# Side-chain swaps in a minibinder for ribosomal protein uL18

The target is large ribosomal subunit protein uL18 from Desulforamulus reducens.

Target sequence: MLTKPDRKAIRAKRRRRVRNKILGTAARPRLNVFRSLNNMYAQLIDDETGVTVVAASTLSPELKETFKNGGNVEAAKAVGDLVGKLALEKGIKEVVFDRAGYLYHGRVKALAEAAREAGLDF

Starting binder sequence: SESRLERLEKLEEYREEFIELMDKYGADLYNRFQAIMMTADGLSVEEIRKEYEKAIEEFLKNQ

Folding the sequences together gives this model.
Amino acid sequence: MLTKPDRKAIRAKRRRRVRNKILGTAARPRLNVFRSLNNMYAQLIDDETGVTVVAASTLSPELKETFKNGGNVEAAKAVGDLVGKLALEKGIKEVVFDRAGYLYHGRVKALAEAAREAGLDF
Amino acid sequence: SESRLERLEKLEEYREEFIELMDKYGADLYNRFQAIMMTADGLSVEEIRKEYEKAIEEFLKNQ
Repeated sequence: MLTKPDRKAIRAKRRRRVRNKILGTAARPRLNVFRSLNNMYAQLIDDETGVTVVAASTLSPELKETFKNGGNVEAAKAVGDLVGKLALEKGIKEVVFDRAGYLYHGRVKALAEAAREAGLDF
Repeated sequence: SESRLERLEKLEEYREEFIELMDKYGADLYNRFQAIMMTADGLSVEEIRKEYEKAIEEFLKNQ
């Protein structure tokens, strides 16, 4: 009997496979994204240590009062702009983009393009 | 090494799990989680999980 895998398990499996091919370092961290119904999250990850070097989201102090609901393209742009600016403050310009199993459109695309406009190179 | 890969896989699981909780419980838990993950260098997977569980417990006690 075949059962449909749930969407969370499918995304987790897809993300693990992508992570094995996309790894960040301290000098060129992995820009990871997570998309939820109400929020948008971005992290720069050093996969040599497993630490998060920079984090930005619609829950960050800089953004939590700006958007009543963070599940939209404008909020994703703001997150991309913020993660880019925080990265540059730490001397990080180059990243490797990890779309984490999401398609490159909508909020994911908006975040990535805003990060590039803020000065990140990827 | 297999140990390094297992650590990275576990930390990625924690990031995913934490994001789901932060999405549900809001900005205060987000700030706690990010502080843990930004200082995780040199900590074992078990130490990180303990800090993660402590943060959740403290947050839920203060709801």

Nothing here has been assayed: all structures and effects on binding are a model's predictions.

## Y30W

Carrying Y30W, the binder is predicted to bind worse than the incumbent, the starting design. Y30, on binder helix 2, lies against target Y41, S57, L59 and S60 and hydrogen-bonds to S60. Tryptophan keeps that bond and reaches target A55 and A56, but leaves L59, and binder E12 loses contact with target R19. The larger ring may fit this surface less well.

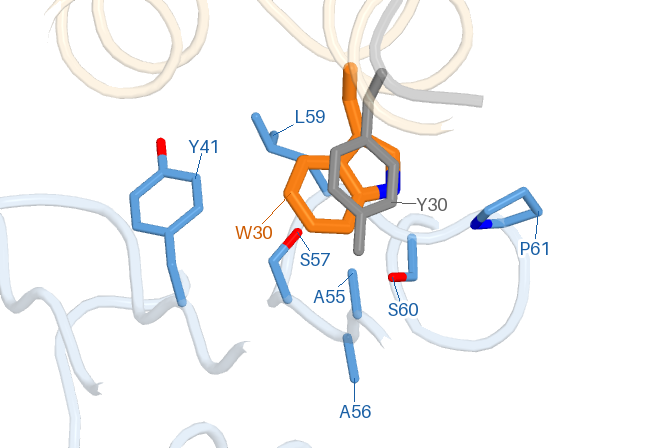
Y30W near target Y41, A55, L59 and S60, with the old side chain gray, the new one orange and target residues blue. Only one of the repeated predictions is pictured each time, with dashes for its possible hydrogen bonds; the text counts only contacts that most of the models share.

## L5Q + M37L

Variant L5Q + M37L behaves in the model as a severely compromised binder. Position 5, on binder helix 1, only grazes the target before and after. Position 37, on helix 2, keeps its backbone hydrogen bond to target T52. The losses lie elsewhere: binder D23 drops its backbone bond to target Y41, binder Y30 its bond to target S60, and binder M38 its contact with target V54. Neither swap can be blamed individually.

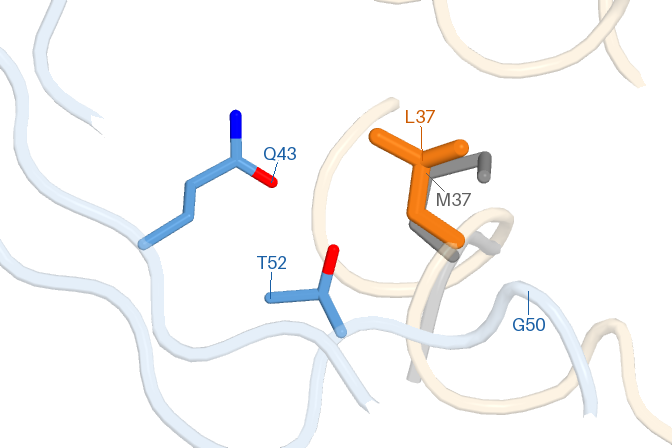
M37L beside target Q43, G50 and T52.

## M37N

For the M37N variant, predicted binding to the target improves, and it becomes the incumbent. The backbone bond to target T52 persists. A small polar amide may suit the neighborhood of target Q43 better than methionine, but the contacts show no clear gain: binder D23 loses its backbone bond to target Y41, and binder E12 approaches the like-charged target D98.

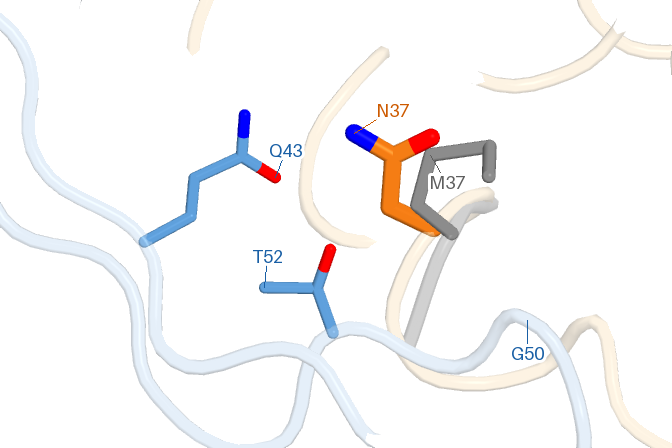
M37N beside target Q43, G50 and T52.

## D23E

Introducing D23E into the binder sharply decreases its computed affinity. D23, on binder helix 1, hydrogen-bonds to target S36, N39 and Y41. Glutamate, longer by a methylene, keeps those partners and also rests against N39, while binder R15 eases away from the like-charged target R30. These changes do not explain the drop.

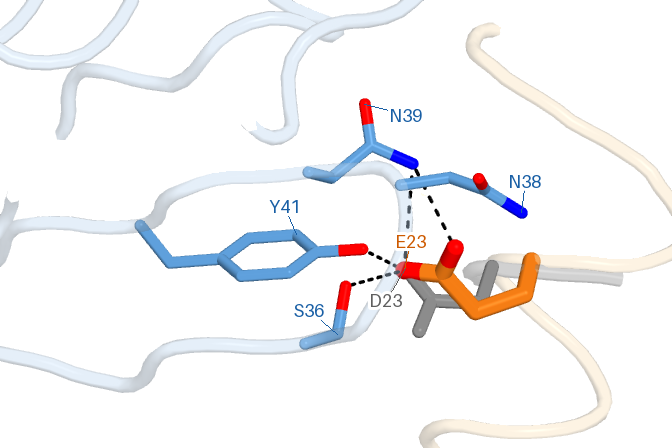
D23E among target S36, N38, N39 and Y41.

## L5N + D23N

The L5N + D23N variant is expected to bind far less tightly than the incumbent. Before the swaps, binder L5 touches target N20 and binder D23 bonds to target S36, N39 and Y41. Afterward, the model cannot place the binder reliably. Losing a hydrophobic contact or neutralizing a good hydrogen-bond acceptor could each contribute.

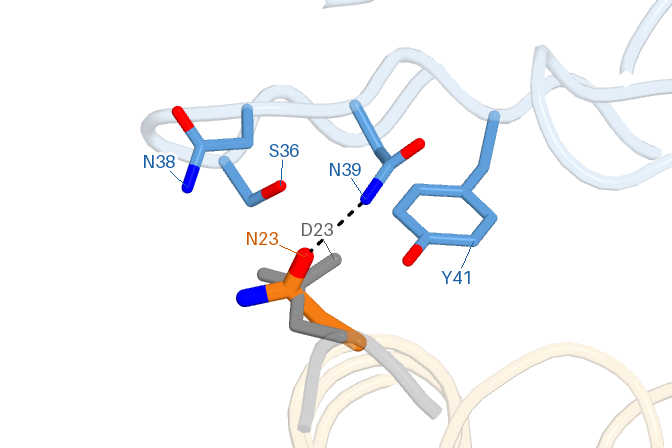
D23N with target S36, N38, N39 and Y41.

## E9M + R15Y

With E9M + R15Y, the binder is modelled as binding worse than the incumbent. Both swaps sit on helix 1. Methionine extends position 9's contact from target R19 to R16. Tyrosine relieves binder R15's closeness to target R30 and bonds to target Q43, but gives up contact with target I45 and a hydrogen bond to the target G50 backbone. Those losses may outweigh the gains, which also include a salt bridge from binder E12 to target R19.

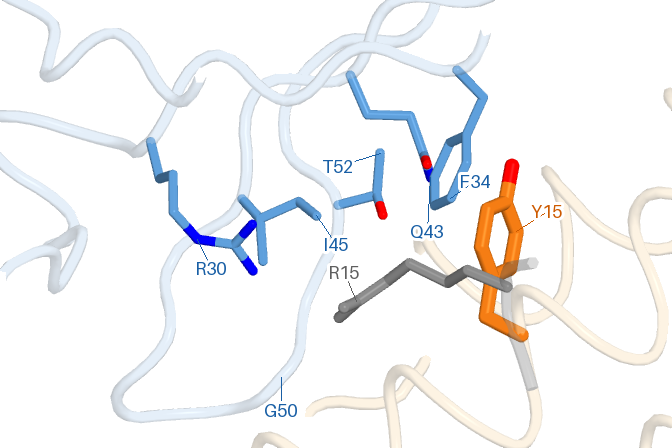
R15Y among target R30, Q43, I45 and G50.

## E9H

Variant E9H behaves as a weaker binder in the prediction. Binder E9 lies along target R19, whereas histidine finds no lasting partner. A flexible acidic side chain plausibly suits this arginine-rich target helix better than a mostly neutral ring. Binder R15 moves away from target R30, evidently without making up the loss.

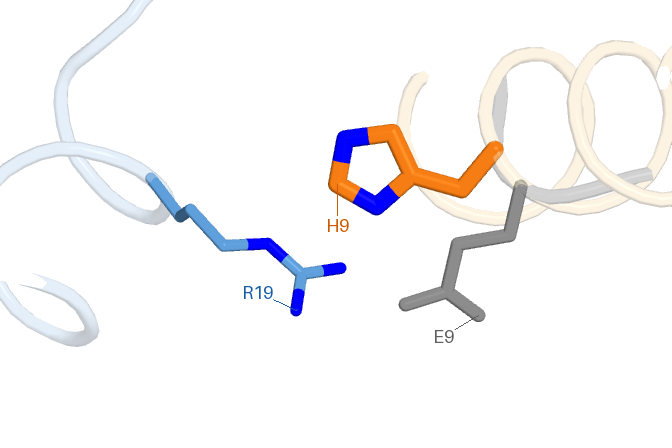
E9H next to target R19.

## R7K + R15Y + A27P

For R7K + R15Y + A27P, computed binding deteriorates greatly. On binder helix 1, R7 hydrogen-bonds to the target T49 backbone, while lysine only brushes that residue. Y15 again abandons target I45 and G50, this time settling against target F34. P27, in a binder loop, firms up a faint contact with target K64. Losing the arginines' bonds to the target backbone is a plausible cause, though proline may also strain the loop.

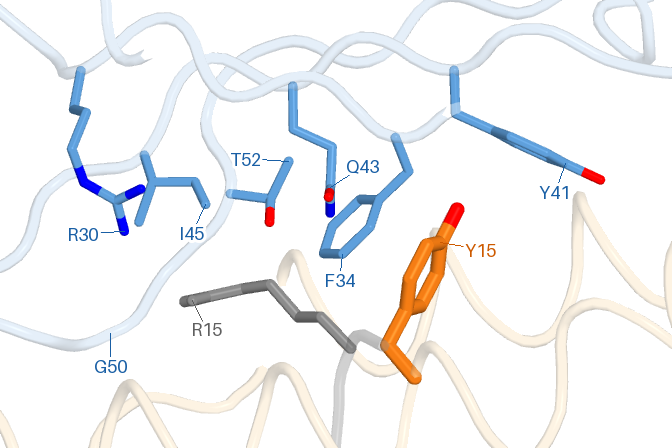
R15Y among target R30, F34, I45 and G50.

## R7L + I19A + D41Y

Introducing R7L + I19A + D41Y greatly lowers the predicted affinity. Leucine cannot replace binder R7's bond to target T49. A19, on binder helix 1, still meets target F34 and Y41, but offers their rings less surface. Binder loop residue 41, formerly against target T49 and V51, now just skims V51. Helix 2 also loses its contacts with target A55 and its backbone bond to target T52, so the damage looks widespread.

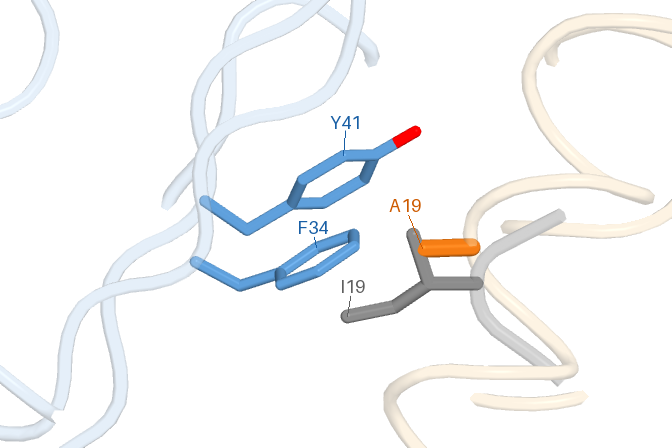
I19A facing target F34 and Y41.

## E12D + Q34I + D41R

The E12D + Q34I + D41R variant is expected to bind more tightly than the incumbent, and replaces it. On binder helix 1, E12 forms a salt bridge with target R30 but sits near target D98. The shorter aspartate bridges both target R19 and R30 and, in this model, avoids D98. I34, on helix 2, gives target A55 a nonpolar partner, and binder R41 keeps target T49 while releasing V51. Binder R7 loses its bond to T49. Better charge pairing is an attractive explanation, but no swap is isolated.

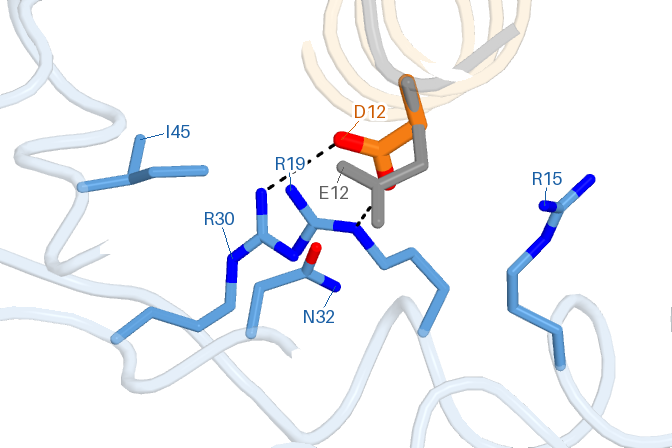
E12D near target R15, R19 and R30.

## D12Y

Carrying D12Y, the binder is predicted to bind far worse than the incumbent. Tyrosine lies against target R19, I45 and D47 and hydrogen-bonds to D47, but the salt bridges to target R19 and R30 disappear. Binder R4, L5 and L8 also lose contacts. This single swap suggests that the site needs a compact negative charge more than added surface.

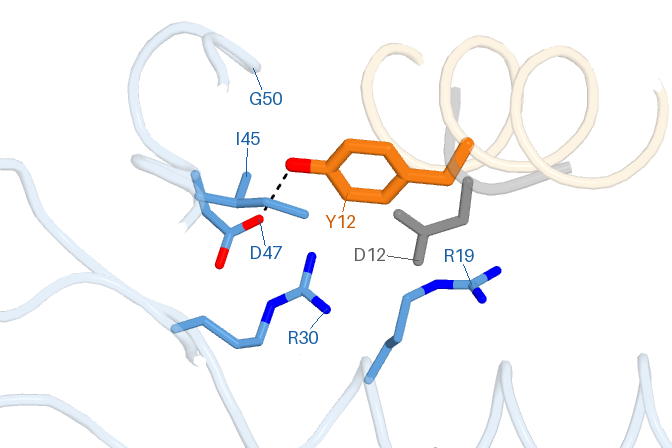
D12Y among target R19, R30, I45 and D47.

## D23E + L60K

Variant D23E + L60K behaves computationally as an improved binder and is carried forward. Binder E23 retains the bonds to target S36, N39 and Y41 and now leans on the Y41 side. Position 60, on binder helix 3, has no stable target contact as either residue. Binder M38 regains target T52, while binder Y30 loses its bond to target S60. D23E alone fared much worse earlier, so the difference may come from K60 or from the swaps adopted since; the contacts do not settle it.

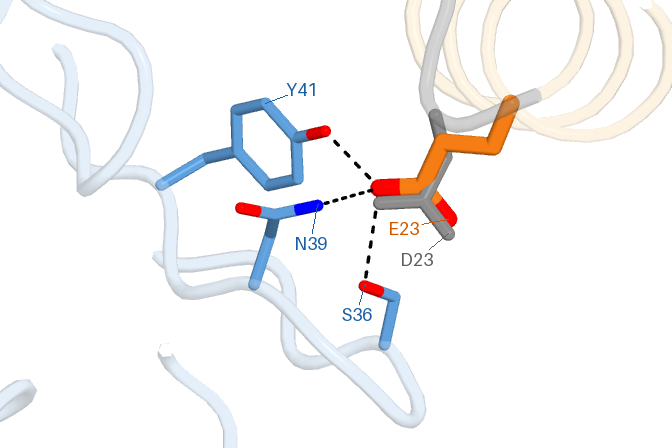
D23E beside target S36, N39 and Y41.

## L8A + N31E

For L8A + N31E, modelled binding improves, making this the incumbent. L8, on binder helix 1, presses against target R19 and D47, whereas alanine only grazes them. E31, on helix 2, makes faint contact with target P61, where asparagine had no steady partner. Binder R4 gains a salt bridge to target E48, binder L5 moves from target R19 to L23, and binder R15 draws away from target R30 and I45. Less bulk may let helix 1 reseat, although E31 could also contribute.

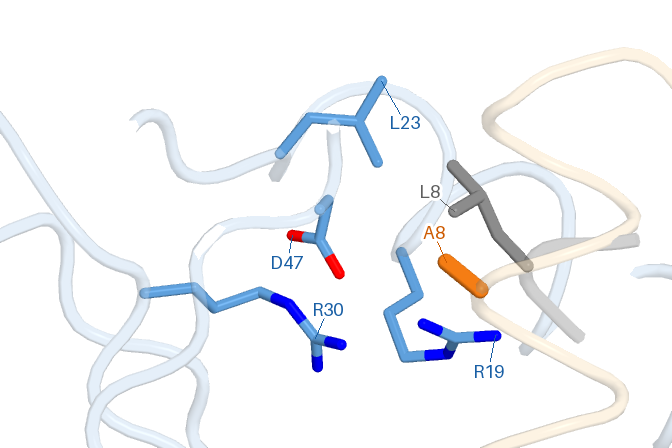
L8A near target R19, L23, R30 and D47.

## E6V + E9Y

Introducing E6V + E9Y causes a large fall in computed affinity. Position 6, on binder helix 1, stays clear of the target. Binder E9 lies against target R16 and R19, but tyrosine holds neither, and the binder adopts a different pose. As with E9H, a ring appears a poor substitute here, though removing E6's charge may matter too.

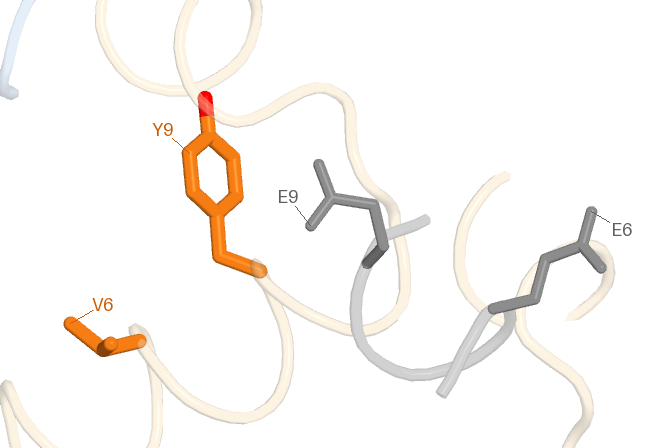
E9Y and E6V, with the old binder laid onto the new pose and no target residue close enough to draw.

## E16N

The E16N variant is expected to bind much less tightly than the incumbent. Either residue, on binder helix 1, touches target F34. Binder R15 regains target I45 but returns toward target R30, and binder A40 leaves target V51. These shifts seem small for such a drop. Lost negative charge near a basic surface, or asparagine's lower helix propensity, may be responsible.

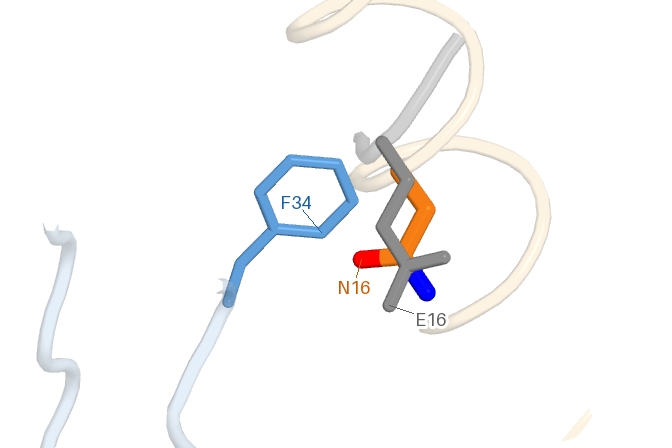
E16N against target F34.

## E6L + E20P

With E6L + E20P, the binder is predicted to bind far worse than the incumbent. Position 6 again makes no steady target contact. Binder E20 rests on target F34, and proline loses that contact. Proline also lacks the backbone NH that a helix needs, so it may distort helix 1. Binder Y30 recovers its bond to target S60, but binder R15 again approaches target R30.

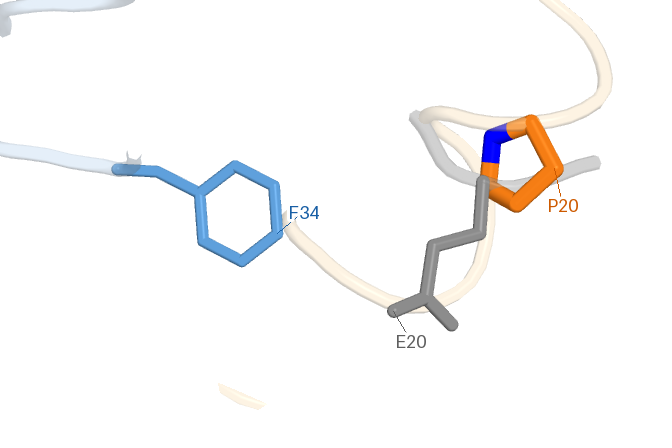
E20P near target F34.

## R7P + I19M

Variant R7P + I19M behaves in the model as a badly compromised binder. Binder R7, which in the incumbent bonds to the backbone of target D47 and E48, gives way to a proline with no steady partner. Binder R4 and L5 lose contacts with target E48 and L23, consistent with a disturbed start to helix 1. Binder M19 keeps target F34 and Y41, so proline is the likelier cause, though this is unproven.

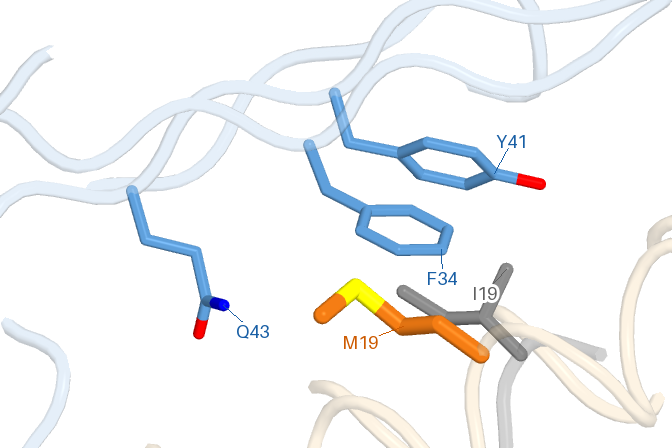
I19M beside target F34, Y41 and Q43.

## R4I + I19Y + I34F

For R4I + I19Y + I34F, predicted binding deteriorates steeply. Binder I4 touches target E48 but cannot form arginine's salt bridge. Binder Y19 keeps target F34 and Y41 and adds a bond to target Q43, while binder F34 reaches target T52 as well as A55. Meanwhile, binder E23 loses its bond to target Y41, and binder L11 and Y30 slip from target G50 and S60. The larger rings may displace their neighbors, compounding the lost charge.

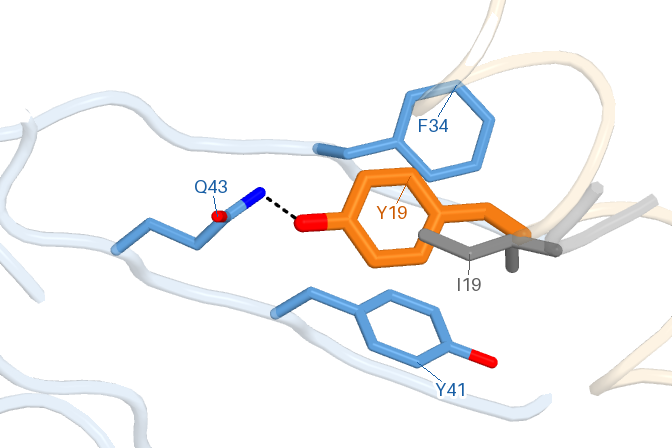
I19Y beside target F34, Y41 and Q43.

## The resulting design

The best design overall carries L8A + E12D + D23E + N31E + Q34I + M37N + D41R + L60K. It is predicted to bind far better than the start, with a confidently modelled interface.

Final binder sequence: SESRLERAEKLDEYREEFIELMEKYGADLYERFIAINMTARGLSVEEIRKEYEKAIEEFKKNQ

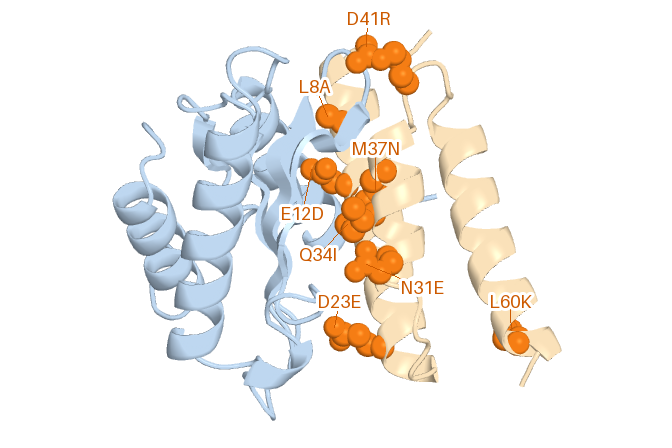
The whole final complex, with the target pale blue, the binder pale orange and the side chains that differ from the start as orange spheres.

## What the target wants from a binder

Along binder helix 1, the predictions favor acidic side chains toward the target's arginines. The clearest case is position 12, where aspartate pairs with target R19 and R30, even though target D98 is close again in the final model. Glutamate is favored at 9, against target R16 and R19, and at 16, against target F34. Arginines at binder positions 4, 7 and 15 hold the target's D47 to G50 stretch, through a salt bridge to E48 and bonds to the backbone.

Against the target's strands, the predictions favor moderate bulk: binder I19 on target F34 and Y41, binder Y30 between target Y41 and S60, binder I34 on target A55, and binder M38 on target T52 and V54. Position 37 pairs its backbone with target T52 and prefers asparagine, which finally also bonds to target Q43. Position 23 suits a carboxylate facing target S36, N39 and Y41, with the preferred length apparently depending on the rest of the binder.

The predictions disfavor aromatic rings at binder positions 9 and 12 and tryptophan at 30. Variants that put proline in helix 1 or replace R4, R7, R15 or I19 also fare worse, though those swaps always come in combination. Added contacts often fail to make up for a lost salt bridge or backbone hydrogen bond.